# Designing a minibinder against Toxin PIN

Target, Toxin PIN: MRYLIDTNILLFYASDDFDSLTSDVLQILDDYENRIYVSSESVKEAIHLFQNNRIKTKKWKSARDIFSFIENDWGITIDYIQKEHLYTFAGLETVSGHNDPADRLIIAQAITEKMPLISSDHKFELYREYHLDFIYNKR

Starting binder: GFKEDFEEFLEWFQERFKNLWRRFVEIIERGEPSEEDAEFLEDFYENYFLRLFEVFLEKVAEKEKKEKKEKKQ

A model of the two together, with the target as the first chain:
Amino acid sequence: MRYLIDTNILLFYASDDFDSLTSDVLQILDDYENRIYVSSESVKEAIHLFQNNRIKTKKWKSARDIFSFIENDWGITIDYIQKEHLYTFAGLETVSGHNDPADRLIIAQAITEKMPLISSDHKFELYREYHLDFIYNKR
Amino acid sequence: GFKEDFEEFLEWFQERFKNLWRRFVEIIERGEPSEEDAEFLEDFYENYFLRLFEVFLEKVAEKEKKEKKEKKQ
Repeated sequence: MRYLIDTNILLFYASDDFDSLTSDVLQILDDYENRIYVSSESVKEAIHLFQNNRIKTKKWKSARDIFSFIENDWGITIDYIQKEHLYTFAGLETVSGHNDPADRLIIAQAITEKMPLISSDHKFELYREYHLDFIYNKR
Repeated sequence: GFKEDFEEFLEWFQERFKNLWRRFVEIIERGEPSEEDAEFLEDFYENYFLRLFEVFLEKVAEKEKKEKKEKKQ
């Protein structure tokens, strides 16, 4: 089965912080029958955080190293934002509250592709009425 | 059987974590791990191999239970 992870889940891999993942989420991520995806929006955010010294890791020597780590060290596929994701995103503008545009676009991507989205952000619960299949990593 | 299932799991593990697997093999073949190599090996075992192998064993156990139920029908 295909699963989409958000930026915070990706960053747990970057910091070897597997203790911040619940057992249920780990079982999904570690199951060889599943395919794990990360949004290109999350990759962009991770690059930005690294460039601003907000990620403390000895693994990355440059921001560009993240691509090989994602795909070849962690076996996660980068899912690039496409036109159809943006079309769904435009329909989410009616959701109340202040949500990060990057988060809303990742949510739109998951909805468009009918892919469960794994996140630690409880606010993603608000998007179930828009048919988000949300898997909450309750820290 | 179990052997074929494990060989499939191991092939998948090597492909999914190919950079980690390559470094593991290089350390084993060289035979004299540095302090940095030892830290990598501990992390590789605890955070990748052990955890995923446990998932594999759980799936094998579920498969065996399903097969026993089907034979009783």

Every structure and every change in binding described here is computed, not measured.

## Step 1

I'm tempted to drop R16->E/F17->L/K59->H from the panel. Would that mean missing a better predicted binder?

Prediction: No, drop it; modelled binding declines. In the starting design, binder R16 in helix 1 hydrogen-bonds to the target backbone at L29, W74 and G75. Binder F17, in the next loop, rests against target W74, and binder K59 in helix 3 forms salt bridges with target D31 and E33. The variant cannot be placed reliably. Losing positive charge beside an acidic surface may hurt, but no single mutation can be blamed. The starting design remains the parent sequence.

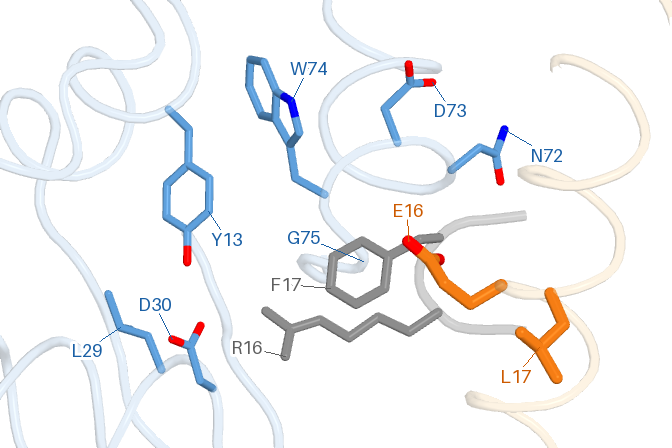
R16->E/F17->L laid onto the earlier design's pose near target L29, W74 and G75, with old side chains gray, new ones orange and target residues blue. These views use one predicted model apiece and draw its polar contacts as dashes; the text follows the consensus of the predictions, so the two can differ.

## Step 2

Does the F56->M variant show enhanced predicted affinity over the parent sequence?

Prediction: No, comparable. Binder F56 in helix 3 lies against target Y32, whereas the flexible methionine finds no lasting contact. This particular aromatic contact therefore seems dispensable. The mutation is not kept.

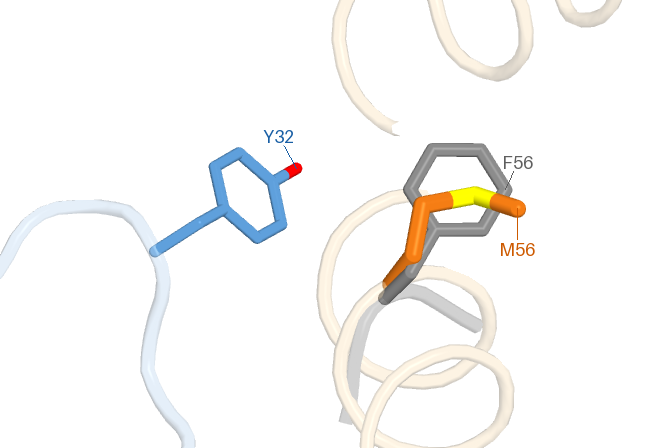
F56->M beside target Y32.

## Step 3

R16->L: good idea or bad idea for modelled binding?

Prediction: Bad idea; computed binding drops. Leucine lacks the long, polar side chain with which binder R16 donates hydrogen bonds to the backbone of target L29 and W74. The variant has no dependable pose, so that explanation is an inference, but the single mutation shows that this position matters. The parent sequence stays.

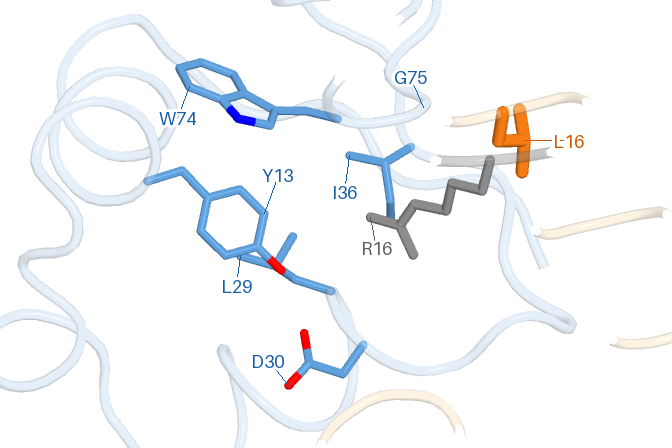
R16->L near target Y13, L29, W74 and G75.

## Step 4

True or false: K3->A/K18->S/Y48->D would boost the binder's predicted affinity for the target.

Prediction: False; expected affinity stays level. Binder position 3 in helix 1 makes no stable contact either way. In helix 2, binder S18 keeps the backbone hydrogen bond to target N72 and replaces lysine's packing with further hydrogen bonding. In helix 3, binder D48 gives up tyrosine's contacts with target F18 and W74. Binder R16 also loses its bonds to the backbone of target L29 and W74 and approaches target R35, a like charge. The contacts do not explain why these losses are tolerated. Nothing is carried forward.

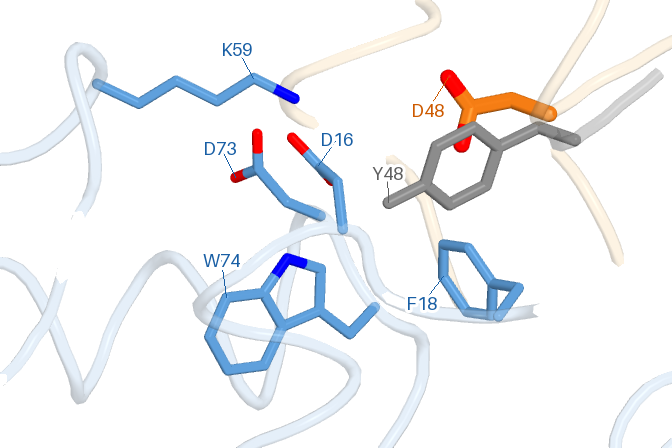
Y48->D near target D16, F18 and W74.

## Step 5

Gain, loss or no change in predicted binding from N19->F/E54->K?

Prediction: No change to speak of. Binder N19 in helix 2 hydrogen-bonds to target S68 and D73. Phenylalanine cannot, but it retains the packing and backbone bond with target N72, which may be enough here. Binder position 54 in helix 3 does not engage the target with either charge. The parent sequence stands.

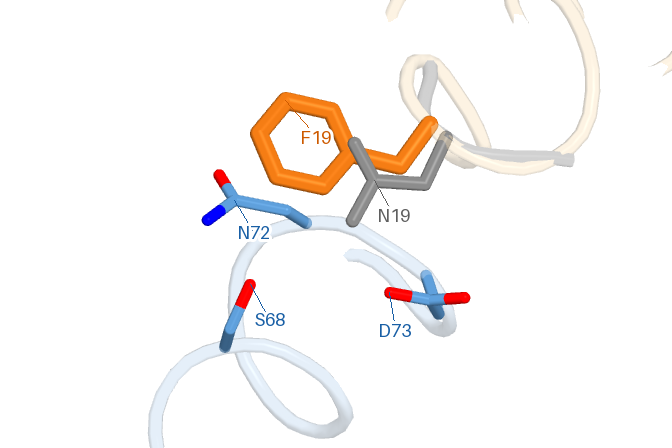
N19->F beside target S68, N72 and D73.

## Step 6

Does F9->I/L20->N compromise modelled binding relative to the parent sequence?

Prediction: Yes, it is expected to compromise it. Binder F9 in helix 1 leans on target Y32, and binder L20 in helix 2 meets target D73. One mutation removes an aromatic ring and the other makes a hydrophobic position polar. Either could disturb the interface or the binder's fold, but with no trustworthy pose the cause stays open. Both are discarded.

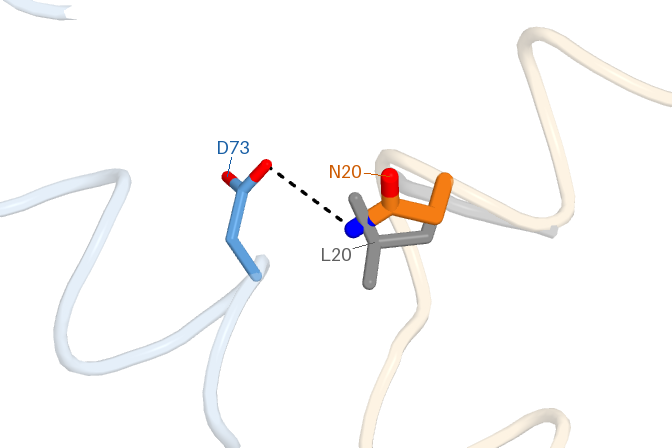
L20->N beside target D73.

## Step 7

I'm tempted to drop E8->D/Y48->K/V55->R from the panel. Would that mean missing a better predicted binder?

Prediction: Yes, keep it; it is computed to bind better. Binder D8 in helix 1 touches target Y32, where glutamate had no lasting contact. Binder K48 trades tyrosine's contact with target F18 for a salt bridge to target D16, while still meeting W74. Binder V55 reached only target D30, but the longer arginine also lies along Q27 and pairs with D31. Matching acidic target residues with positive charges plausibly helps, although no mutation is isolated. This variant becomes the parent sequence.

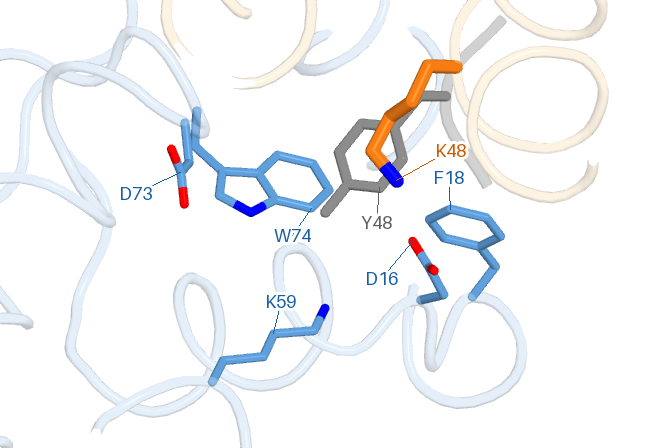
Y48->K near target D16, F18 and W74.

## Step 8

Does the K48->I/R55->Y variant show enhanced computed affinity over the parent sequence?

Prediction: No, diminished. Binder I48 loses both the salt bridge to target D16 and the contact with W74. Binder Y55 still lies across target Q27, D30 and D31, but has no charge to pair with them. The result suggests that bulk cannot replace positive charge at one or both positions. Neither mutation is adopted.

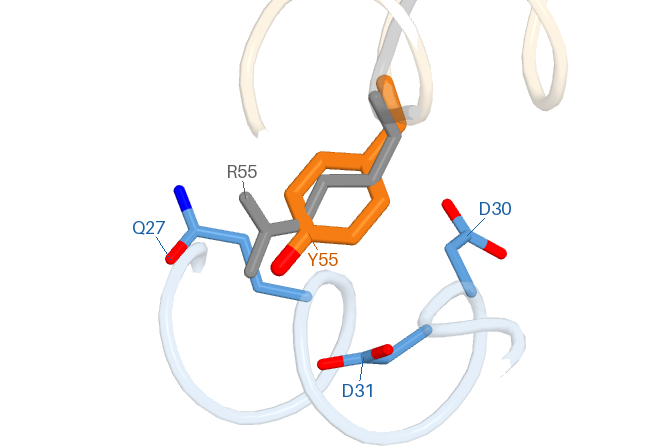
R55->Y near target Q27, D30 and D31.

## Step 9

N19->F on its own: good idea or bad idea for predicted binding?

Prediction: Neither, really. Modelled binding holds steady. As in step 5, binder F19 forfeits the hydrogen bonds to target S68 and D73 while staying against N72. Polar bonds at a surface compete with water, which may be why losing these costs so little. The parent sequence is unchanged.

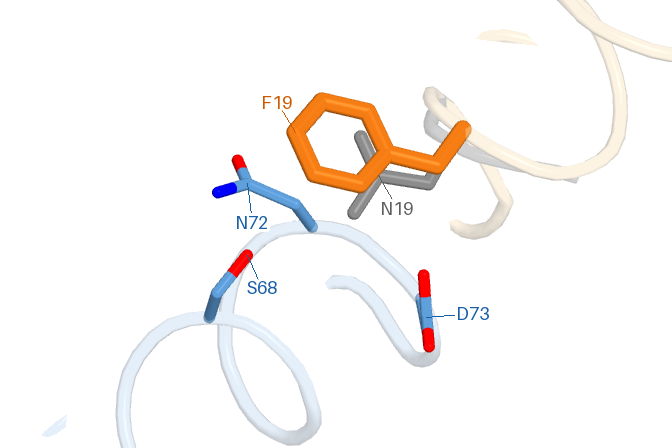
N19->F with target S68, N72 and D73.

## Step 10

True or false: D8->F/R55->L/K59->R would boost the binder's modelled affinity for the target.

Prediction: False; computed affinity goes down. Binder F8 touches target Y32, as aspartate did. Binder L55 contacts target D30 and D31 but loses Q27 and the salt bridge to D31. Binder R59 keeps lysine's pairing with target D31 but not with E33. Weaker charge pairing is a likely cause, though the effects cannot be separated. The variant is set aside.

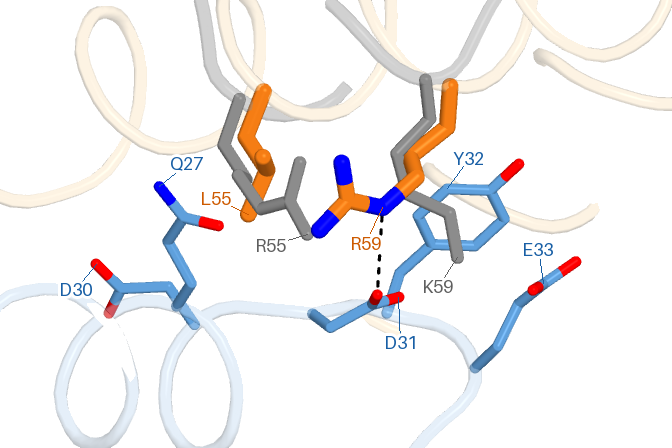
R55->L/K59->R near target Q27, D30, D31, Y32 and E33.

## Step 11

Gain, loss or no change in expected binding from N47->H/R51->Q?

Prediction: Loss. Both positions lie in helix 3. Binder N47 only grazes target D16, and histidine makes no stable contact. Binder R51 rests on target F18 and forms a salt bridge with D30, whereas the shorter, neutral glutamine merely brushes F18. The contacts point toward position 51, but this pair does not isolate it. The parent sequence stays.

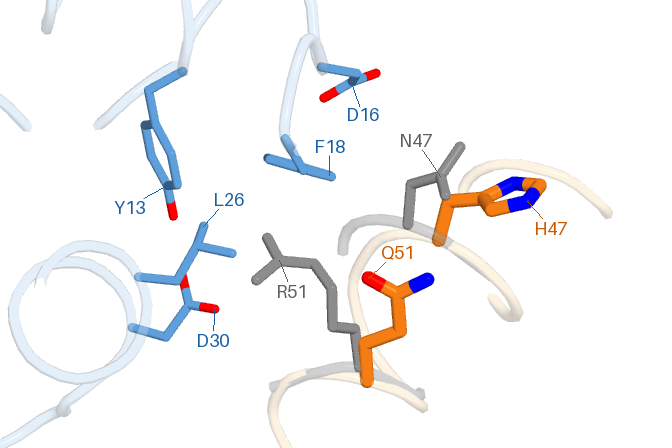
N47->H/R51->Q near target D16, F18 and D30.

## Step 12

Does L20->P compromise predicted binding relative to the parent sequence?

Prediction: No, it is a computed improvement. In the parent sequence, binder L20 hardly reaches target D73, while proline sits against it. Binder K18 also regains its packing with target N72, although binder K48 loses contact with target W74. Proline restricts the backbone and is often tolerated near the start of a helix, so it may hold helix 2 in a useful position. The mutation is carried forward.

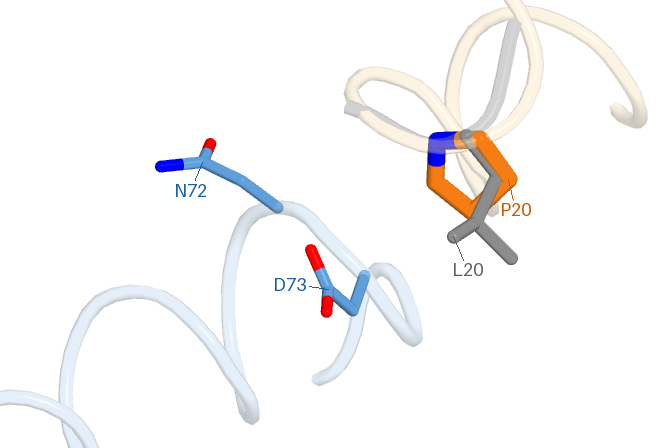
L20->P beside target N72 and D73.

## Step 13

I'm tempted to drop R51->G from the panel. Would that mean missing a better predicted binder?

Prediction: No, drop it; modelled binding declines sharply. Glycine removes both the contact with target F18 and the salt bridge to D30. Binder R16 pairs with target D30 instead but loses a hydrogen bond to target Y13, and binder F17 parts from target W74. Glycine may also destabilize helix 3, though step 11 fits the view that the arginine's own contacts matter. The parent sequence keeps R51.

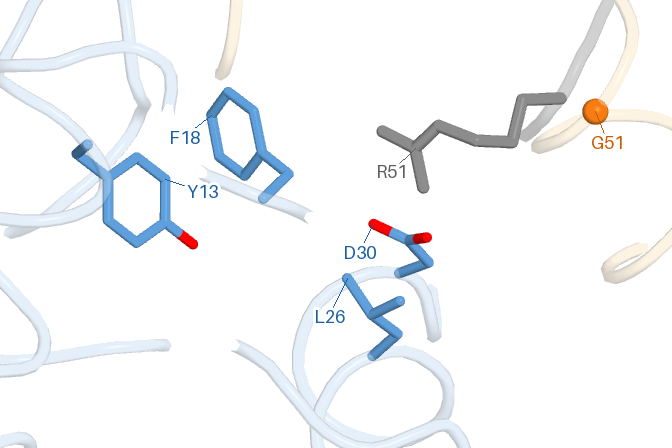
R51->G near target Y13, F18, L26 and D30.

## Step 14

Does the R16->T/N47->T/R51->Q variant show enhanced predicted affinity over the parent sequence?

Prediction: No, greatly diminished. In the parent sequence, binder R16 hydrogen-bonds to target Y13 and to the backbone of L29, W74 and G75. Binder R51 engages target F18 and D30, while binder N47 only skims target D16. No reliable pose emerges for the variant. Removing both arginines is the likely cause, since replacing either alone is harmful in steps 3 and 13. None of these mutations is kept.

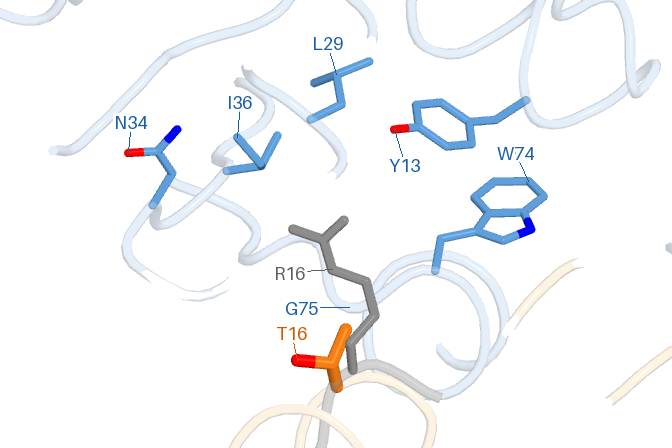
R16->T near target Y13, L29, W74 and G75.

## Step 15

W12->A/N19->F: good idea or bad idea for computed binding?

Prediction: Good idea; expected affinity rises. Binder W12 in helix 1 spreads over target D30, D31 and Y32, while alanine touches only Y32. Binder F19 loses a hydrogen bond to target D73 but stays on N72. Helix 3 gains packing, with binder N47, K48 and R51 meeting target F18, W74 and D30, respectively. Removing the bulky tryptophan may let that helix settle closer. N19->F alone is neutral in step 9, but on a different parent sequence, so its contribution here is uncertain. Both mutations are carried forward.

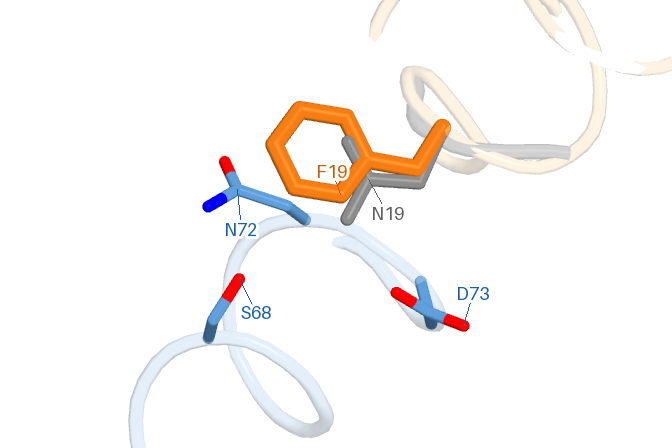
N19->F near target S68, N72 and D73.

## Step 16

True or false: G1->S/L52->F would boost the binder's predicted affinity for the target.

Prediction: False; modelled affinity stays level. The binder's first residue has no lasting target contact in either form. In helix 3, binder F52 extends leucine's contact with target D30 to D31 and Y32. Meanwhile, backbone hydrogen bonds from binder R16 to target G75, and from binder K18 and F19 to target N72, disappear. These gains and losses may cancel. The parent sequence stands.

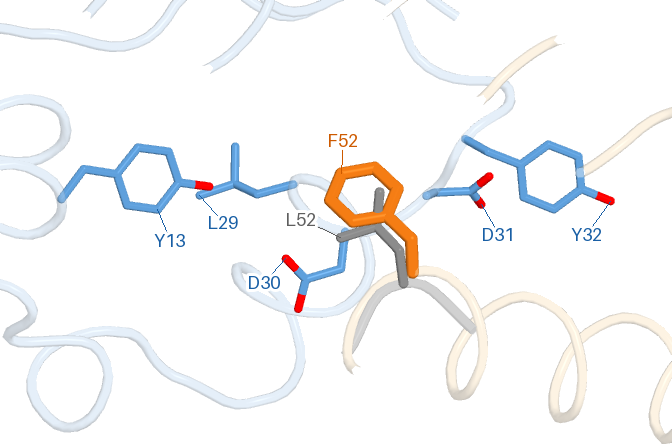
L52->F near target D30, D31 and Y32.

## Step 17

Gain, loss or no change in modelled binding from L50->A?

Prediction: No appreciable change. Binder position 50 in helix 3 has no persistent contact with the target as leucine or alanine. Both residues suit a helix, so the swap probably leaves the binding face intact. It is not adopted.

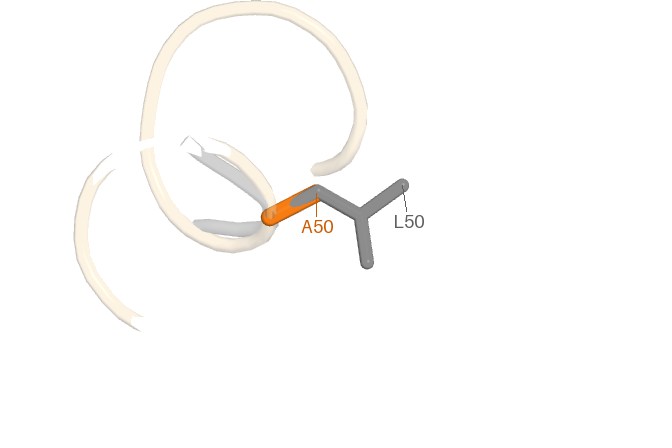
L50->A, with no target residue close enough to be drawn.

## The resulting design

The best design overall comes from step 15: GFKEDFEDFLEAFQERFKFPWRRFVEIIERGEPSEEDAEFLEDFYENKFLRLFERFLEKVAEKEKKEKKEKKQ

It carries E8->D/W12->A/N19->F/L20->P/Y48->K/V55->R and is predicted to bind far better than the starting design, with a confidently modelled interface.

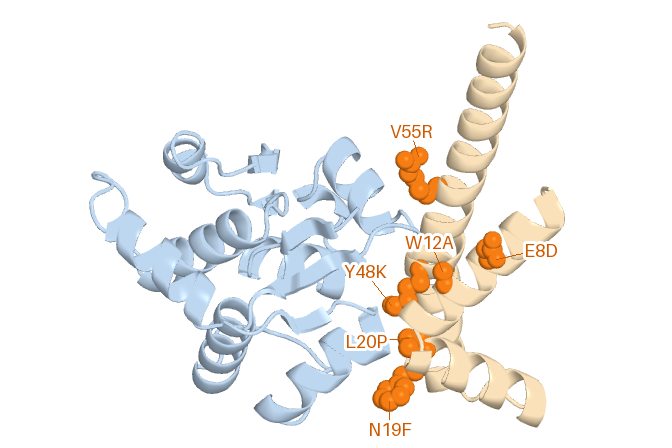
The whole final complex, with the target pale blue, the binder pale orange and the side chains that differ from the start as orange spheres.

## What this target wants from a binder

The predictions most clearly favor arginine at binder positions 16 and 51. R16 hydrogen-bonds to the target backbone around L29 and G75, while R51 combines packing against target F18 with a salt bridge to D30.

They also favor long, positive side chains along helix 3, although that evidence comes from combined mutations. Binder R55 pairs with target D31, and binder K59 with target D31 and E33. Binder K48 is less certain, since in the final model it touches target W74 without its earlier salt bridge to D16.

Elsewhere, the models favor proline at binder position 20, against target D73, and alanine at 12 together with phenylalanine at 19. Binder F9 and F17 meet target Y32 and W74 and are prudent to keep, though neither is tested alone. Binder positions 19, 50 and 56 tolerate the single mutations tried.

The predictions argue against replacing either key arginine or exchanging the positive charges of helix 3 for hydrophobic bulk. Extra packing that comes at the expense of backbone hydrogen bonds to target N72 and G75 brings no predicted gain.